Q: The target is a bacterial DUF2442 domain-containing protein: MTKSRGKQLVICVDNEGYEVSLEKRKIYVSLRDPAAEKLDMLRIVDESGEDYLYPKTFFREIALPLAVKRAVLAA

The starting binder is a nanobody: DVQLVESGGGLVQAGGSLRLSCAASGFTYEIPQEYWGRQAPGKGREWVSGIKWKDGSKAYASSVKGRFTISRDNAKNTLYLQMNNLKPEDTALYYCAKQVSYDDDDSGYYSLDYWGQGTQVTVSS

Backbone model:
């Protein structure tokens, strides 16, 4: 695998209006998207398994020990 | 050849209403998610409202809930924002955006938002 997308973990703290796609207090993978970040948005792999842009304010970044982060991303 | 054109902005007194339109052309496929954003002078960009076409979900920033309504006319490929009970803090350049969905087959496609030039909304006290 010669290319991979940067990934980080975020927790959903607001899902109003998007309850079909996001669950509050659930951890989601955010894919690196520099264009979206300039618009204050995050690219999130949501409950559909597809990635969409959501406002950054719906999430908080999670600071995890590296081993835990790796285990969650490998799951 | 893709183009988004916002219209409907203007000067309005506090408490007033405006309806913004976003006409899209050059898109040959359905766009699964669309949104309105705004940028006040000297401020960062703010997401205002979004609509997810596939399931009809609509969401609003807390600052506009109950006052703004997002809608879409699929036949006209036009996105709308009804803004009621406007306040001076709603003064901003409003823009619509449409995002290109990723291919989820692990191909690593670019994420690209199309967005227009914006329409100015000015709310006087």
């Amino acid at each position: 695998m010669t290319k991979s997308r940067g990934k980080q973990l975020v927790i959903c703290v607001d899902n109003e209006g998007y309850e079909v796609s996001l669950e509050k207090r659930k951890i989601y993978v955010s894919l690196r998207d520099p264009a979206a970040e300039k618009l204050d948005m995050l690219r999130i792999v949501d409950e559909s398994g597809e990635d969409y842009l959501y406002p950054k304010t719906f999430f908080r970044e999670i600071a995890l020990p590296l081993a835990v982060k790796r285990a969650v991303l490998a799951a | 050849d893709v183009q988004l054109v916002e219209s409907g902005g203007g000067l309005v007194q506090a408490g007033g209403s405006l309806r913004l339109s976003c006409a899209a052309s050059g898109f040959t496929y359905e766009i699964p998610q669309e949104y309105w954003g705004r940028q006040a002078p000297g401020k960062g960009r703010e997401w205002v409202s979004g609509i997810k076409w596939k399931d009809g979900s609509k969401a609003y920033a807390s600052s506009v809930k109950g006052r703004f309504t997002i809608s879409r006319d699929n036949a006209k490929n036009t996105l709308y924002l009804q803004m009621n009970n406007l306040k001076p803090e709603d003064t901003a350049l409003y823009y619509c955006a449409k995002q290109v969905s990723y291919d989820d087959d692990d191909s690593g496609y670019y994420s690209l938002d199309y967005w227009g030039q914006g329409t100015q909304v000015t709310v006087s006290s």

Where do they meet?

A: All structures and outcomes here are computed, not measured. Numbering runs sequentially along each chain, without an antibody scheme. The nanobody covers target Tyr18, Leu39, Met41, Tyr52 and Leu53, a largely hydrophobic surface with acidic residues nearby. All three CDR loops take part, as do framework Arg45, Trp47 and Lys65. Each variant is compared with the parent sequence, the best binder so far, and only improvements carry forward.

Q: Is Gln99 to Tyr beneficial, detrimental or neutral?

A: Neutral, by prediction. This CDR3 residue still lies against target Leu53 but loses its hydrogen bond to that residue's backbone. Gln99 stays.

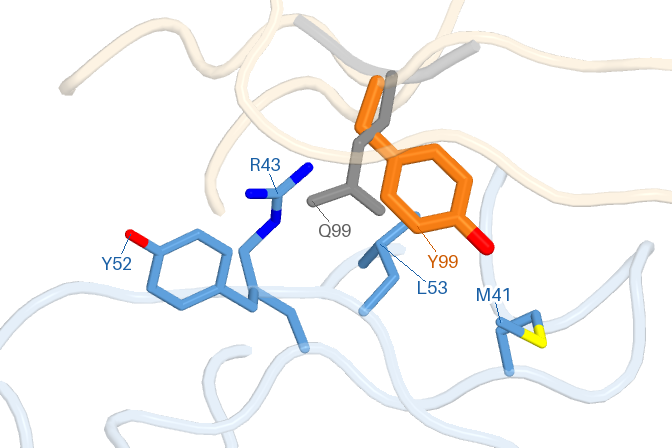
Gln99 to Tyr, with the old side chain gray, the new one orange, and target Met41, Arg43, Tyr52 and Leu53 blue. Dashes in these pictures mark polar contacts in a single prediction; a bond that most other predictions lack is treated as absent in the text.

Q: Is binding impaired by Tyr102 to Phe?

A: No, it's predicted to be preserved. Neither ring makes a lasting target contact from this CDR3 position, so the hydroxyl seems dispensable.

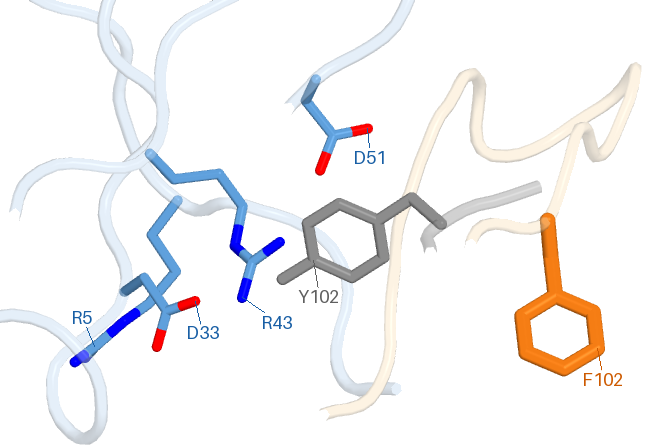
Tyr102 to Phe, with target Arg5, Asp33, Arg43 and Asp51.

Q: With Asp113 to Gln, does the binder hold on any differently?

A: Yes, it's expected to hold on better. In CDR3, aspartate only grazes target Leu39 and Leu53, whereas glutamine settles against Leu39. A longer, uncharged side chain probably suits these hydrophobic neighbors. Binder Arg45 also gains a hydrogen bond to the backbone of target Lys38, while binder Pro32 loses its packing with target Tyr52. This variant becomes the parent sequence.

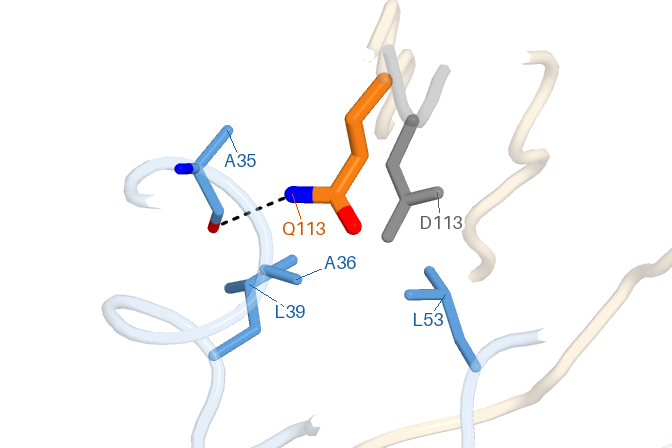
Asp113 to Gln, with target Ala35, Ala36, Leu39 and Leu53.

Q: Does Ser57 to Met impair binding?

A: Yes, predicted binding is severely impaired. Serine in CDR2 rests against target Tyr18. Methionine may be too large there, but the variant has no reliably modelled complex, so contacts cannot confirm that.

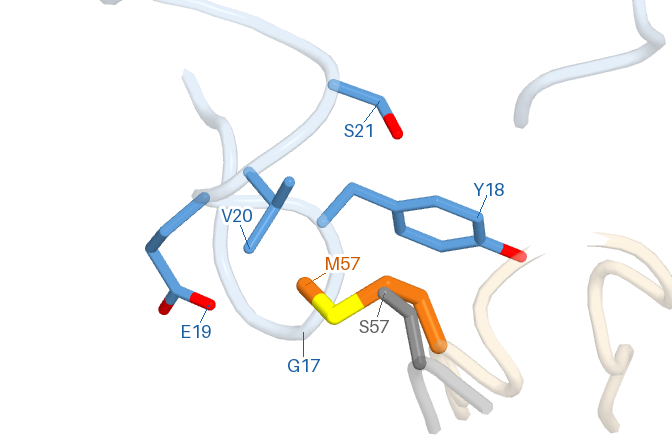
Ser57 to Met, with target Gly17 through Ser21.

Q: What should Pro32 to Lys do to target engagement?

A: Probably strengthen it greatly. Proline in CDR1 hardly reaches target Tyr52. Lysine lies against that ring, forms salt bridges with target Glu50 and Asp51, and hydrogen-bonds to the Asp51 backbone. Its long stem and positive tip appear to match an aromatic residue flanked by acids.

Elsewhere, the binder's Gly50 backbone gains a hydrogen bond to target Tyr18. Binder Lys52 and Gln99 gain packing with target Tyr54 and Tyr52 respectively, while binder Gln33 loses packing with target Leu53. Lys32 joins the parent sequence.

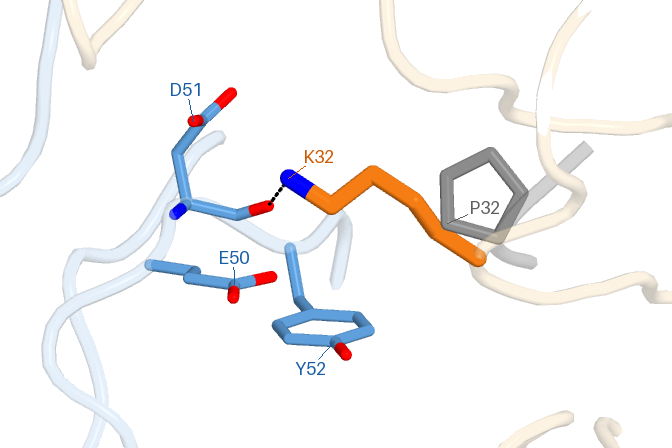
Pro32 to Lys, with target Glu50, Asp51 and Tyr52.

Q: Which label fits Ser107 to Asp: beneficial, detrimental or neutral?

A: Neutral, as modelled. This CDR3 serine only brushes target Lys3, and aspartate finds no steady partner despite its complementary charge.

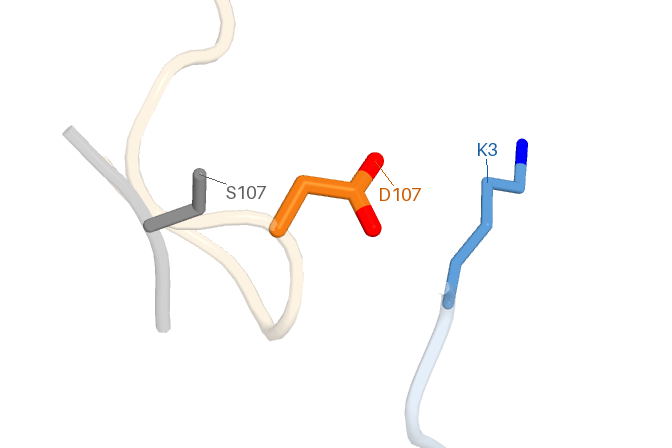
Ser107 to Asp, with target Lys3.

Q: Is binding weakened by Ser107 to Glu?

A: No, it's expected to be preserved. The longer acid trades a marginal contact with target Lys3 for an equally faint one with Thr2.

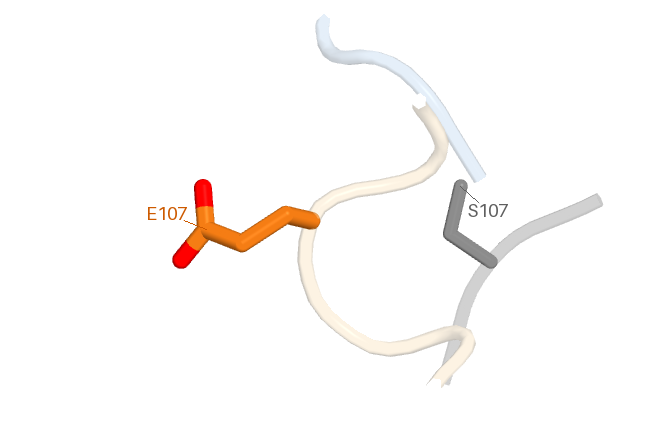
Ser107 to Glu, with the old binder laid onto the new pose and no target residue close enough to draw.

Q: If we swap in Asp106 to Ser, does the binder's hold change?

A: Not really; the predicted hold is about the same. Aspartate in CDR3 merely skims target Lys3, and serine makes no persistent contact, so there seems little to lose.

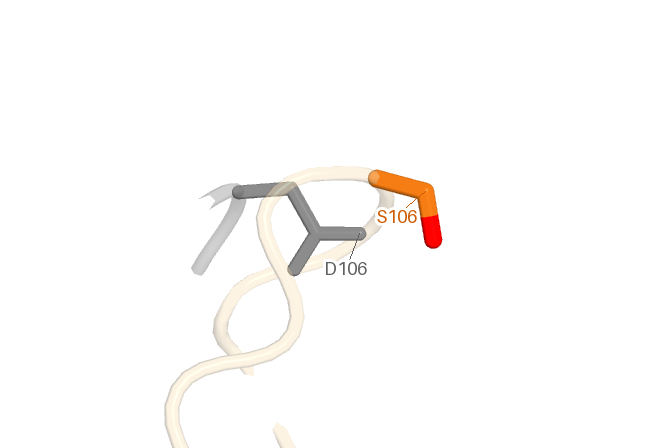
Asp106 to Ser, with the old binder overlaid on the new pose and no target residue near enough to show.

Q: Does Ser57 to Asp impair binding to the target?

A: Yes, computed binding is far worse. In the current parent sequence, serine lightly touches target Gly17 and Tyr18. Aspartate grazes only Gly17, and the hydrogen bond from the binder's Gly50 backbone to target Tyr18 disappears. Together with methionine, this suggests little tolerance for side chains larger than serine.

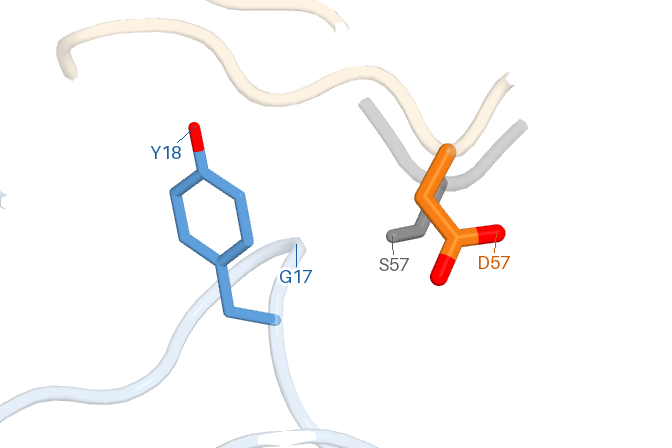
Ser57 to Asp, with target Gly17 and Tyr18.

Q: Predict the consequence of Asp106 to Met for engagement.

A: Probably no change. The faint contact with target Lys3 goes, and methionine, like serine, finds nothing steady to replace it.

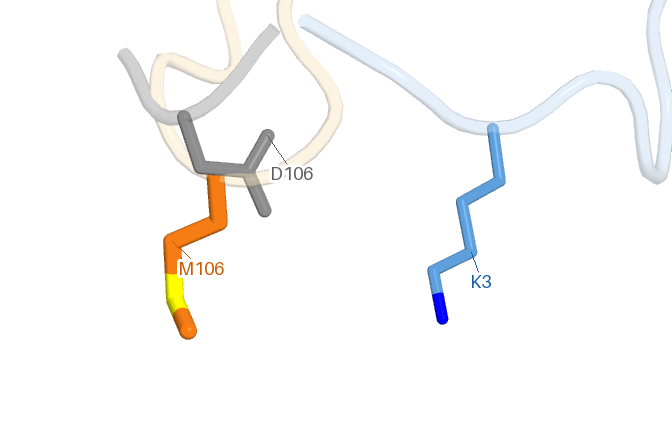
Asp106 to Met, with target Lys3.

Q: Would you call Tyr35 to Pro beneficial, detrimental or neutral?

A: Strongly detrimental, by prediction. Both residues sit against target Met41 from CDR1, so that contact alone doesn't explain it. Binder Lys32 loses its salt bridge to target Glu50, and binder Lys52 and Gln113 lose packing with target Tyr54 and Leu53 respectively, although binder Gln99 gains a hydrogen bond to target Asp51. Removing the aromatic ring and constraining the backbone may unsettle the binding face.

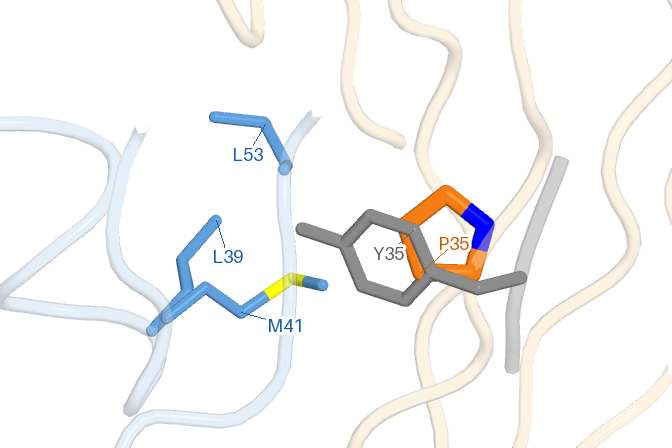
Tyr35 to Pro, with target Leu39, Met41 and Leu53.

Q: Is binding impaired by Tyr35 to Ser?

A: Yes, it's predicted to be impaired. Serine scarcely reaches target Met41, which tyrosine rests against. Binder Gln33 and Gln113 gain packing with target Leu53 and Ala35 respectively, but the same contacts with target Glu50 and Tyr54 vanish, as does binder Gln99's hydrogen bond to the target Asp51 backbone. Both mutations suggest that tyrosine's bulk supports the surrounding interface.

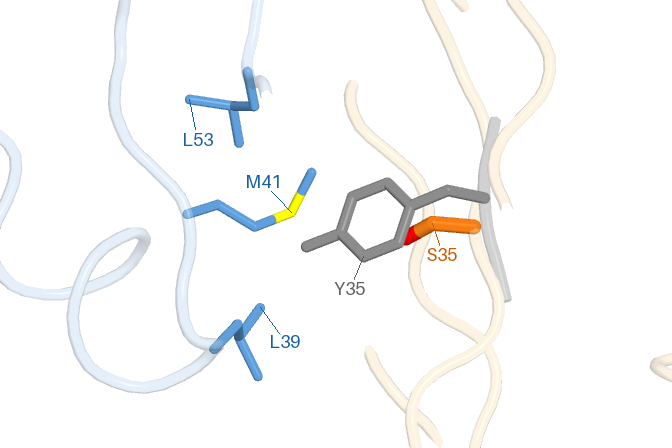
Tyr35 to Ser, with target Leu39, Met41 and Leu53.

Q: Does the Tyr110 to Trp variant hold the target any differently?

A: Not really; it's expected to hold as before. Packing at this CDR3 position shifts from target Lys3 to Thr2, apparently an even trade.

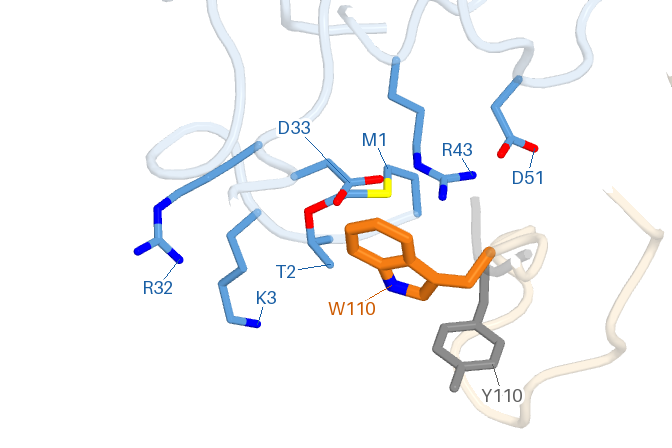
Tyr110 to Trp, with target residues including Thr2, Lys3 and Arg43.

Q: Does Lys52 to Leu impair binding?

A: No, it improves predicted binding. Lysine in CDR2 lies among target Tyr18, Tyr52 and Tyr54, hydrogen-bonds to Ser21 and Tyr54, and forms a salt bridge with Asp46. Leucine keeps only the packing with Tyr18 and Tyr54, but binder Lys54 takes over the bonds to target Ser21 and Asp46. Binder Trp47 gains packing with target Tyr18, while binder Gln33 loses it with target Tyr52. Leucine plausibly fits between the rings without burying a charge, leaving its neighbor to satisfy the polar groups. The parent sequence takes this mutation.

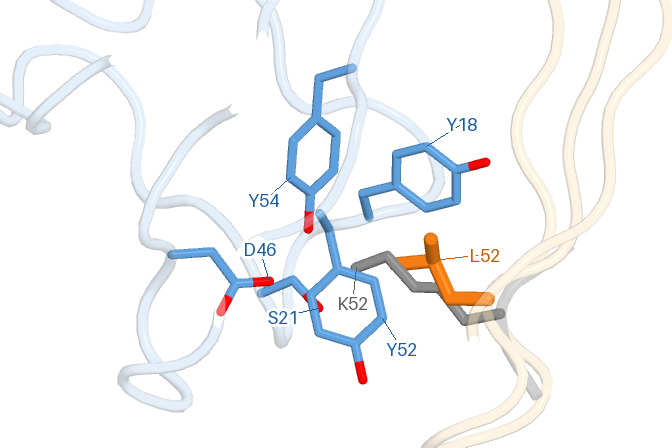
Lys52 to Leu, with target Tyr18, Ser21, Asp46, Tyr52 and Tyr54.

Q: What do you predict for engagement with Leu112 to Glu?

A: Probably no change. Either CDR3 side chain only skims target Arg43, so glutamate forms no salt bridge. A new hydrogen bond from binder Tyr109 to target Asp51 brings no evident benefit.

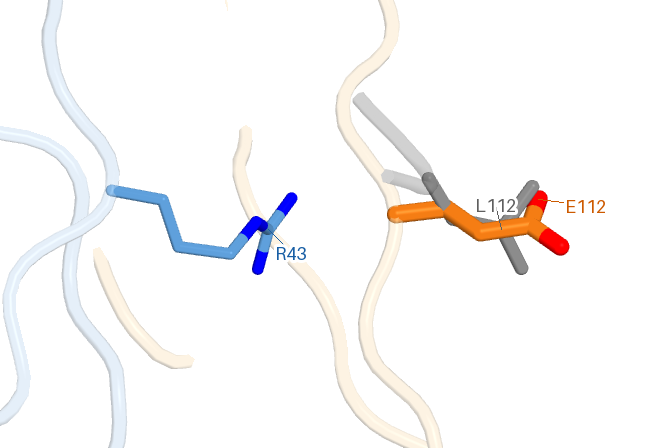
Leu112 to Glu, with target Arg43.

Q: Choose a label for Asp55 to Ser: beneficial, detrimental or neutral.

A: Detrimental, as modelled. Aspartate in CDR2 just brushes target Val20 and Ser21, and serine just Ser21. However, binder Lys54 loses its contacts with target Ser21, Asp46 and Tyr52, suggesting that Asp55 helps position it. A new backbone hydrogen bond from binder Arg45 to target Asp40, and packing of binder Ser57 with target Tyr18, apparently cannot compensate.

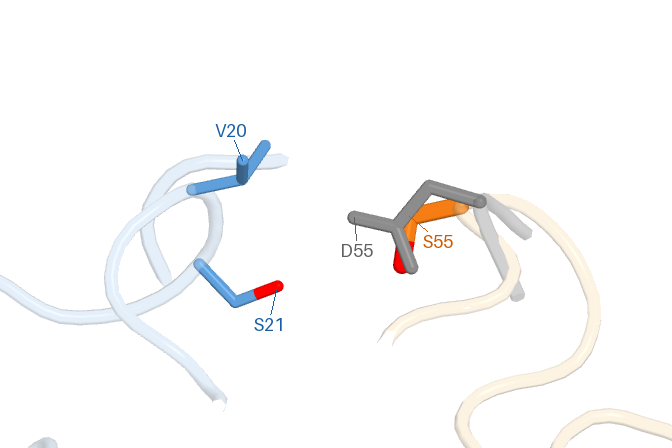
Asp55 to Ser, with target Val20 and Ser21.

Q: In the current parent sequence, is binding impaired by Gln99 to Tyr?

A: No, it's again predicted to be preserved. Glutamine hydrogen-bonds to the backbones of target Asp51 and Leu53. Tyrosine instead bonds to target Arg43 and Asp51, keeps the packing with Tyr52 and Leu53, and extends it to Asp51. Binder Gln33 regains contact with target Tyr52, but binder Lys32 loses its salt bridge to target Glu50. The changes seem to cancel, and Gln99 stays.

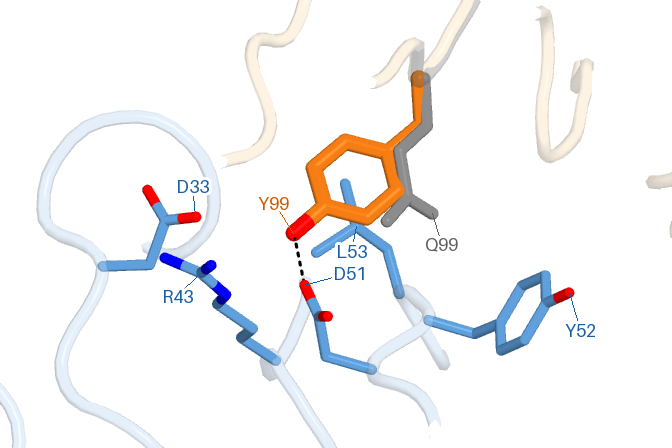
Gln99 to Tyr, with target Asp33, Arg43, Asp51, Tyr52 and Leu53.

Q: If we swap in Leu52 to Tyr, does the binder hold on differently?

A: Yes, it's expected to lose much of its hold. Leucine nestles against target Tyr18 and Tyr54, where a rigid ring may fit less easily than leucine or flexible lysine. That is tentative, since the variant's placement on the target is uncertain.

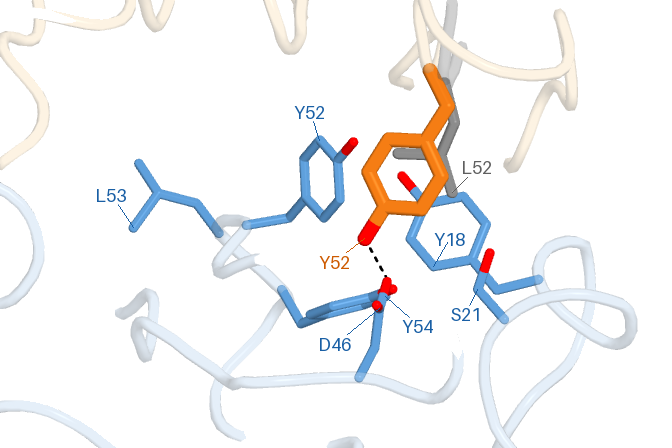
Leu52 to Tyr, with target residues including Tyr18, Tyr52 and Tyr54.

Q: Which design comes out best overall?

A: The one combining Asp113 to Gln, Pro32 to Lys and Lys52 to Leu. Its interface is confidently modelled, and it is predicted to bind far better than the start: DVQLVESGGGLVQAGGSLRLSCAASGFTYEIKQEYWGRQAPGKGREWVSGILWKDGSKAYASSVKGRFTISRDNAKNTLYLQMNNLKPEDTALYYCAKQVSYDDDDSGYYSLQYWGQGTQVTVSS

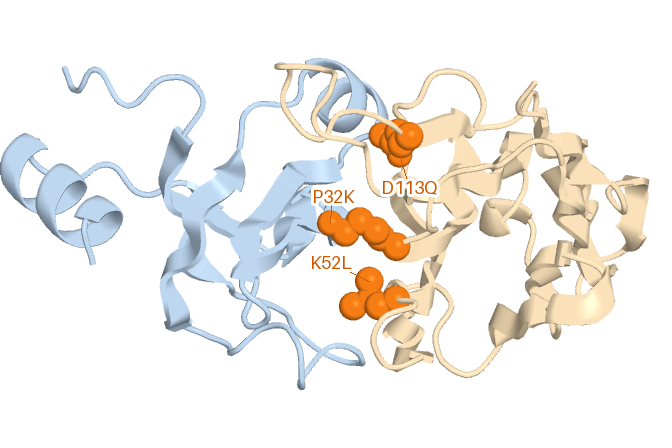
The final complex, with the target pale blue, the binder pale orange and side chains differing from the start as orange spheres.

Q: What does this target want from a binder?

A: The predictions favor positive charges facing its acids: binder Lys32 for target Glu50 and Asp51, and binder Lys54 for target Asp46, probably supported by binder Asp55. They prefer a medium-sized aliphatic residue at binder position 52, against target Tyr18 and Tyr54, tyrosine at 35, against target Met41, and uncharged glutamine at 113, beside the target's leucines.

In the modelled complex, binder Gln33 and Gln99 hydrogen-bond to the backbone of a target strand, though tyrosine also serves at 99. The framework contributes too: Trp47 covers target Tyr18, Met41, Pro55 and Phe58, while binder Arg45, Tyr95 and Trp115 meet target Leu39.

The predictions disfavor methionine or aspartate at binder position 57, proline or serine at 35, tyrosine at 52 and serine at 55. They are indifferent to the mutations tried at CDR3 positions 102, 106, 107, 110 and 112, which have little contact with the main site.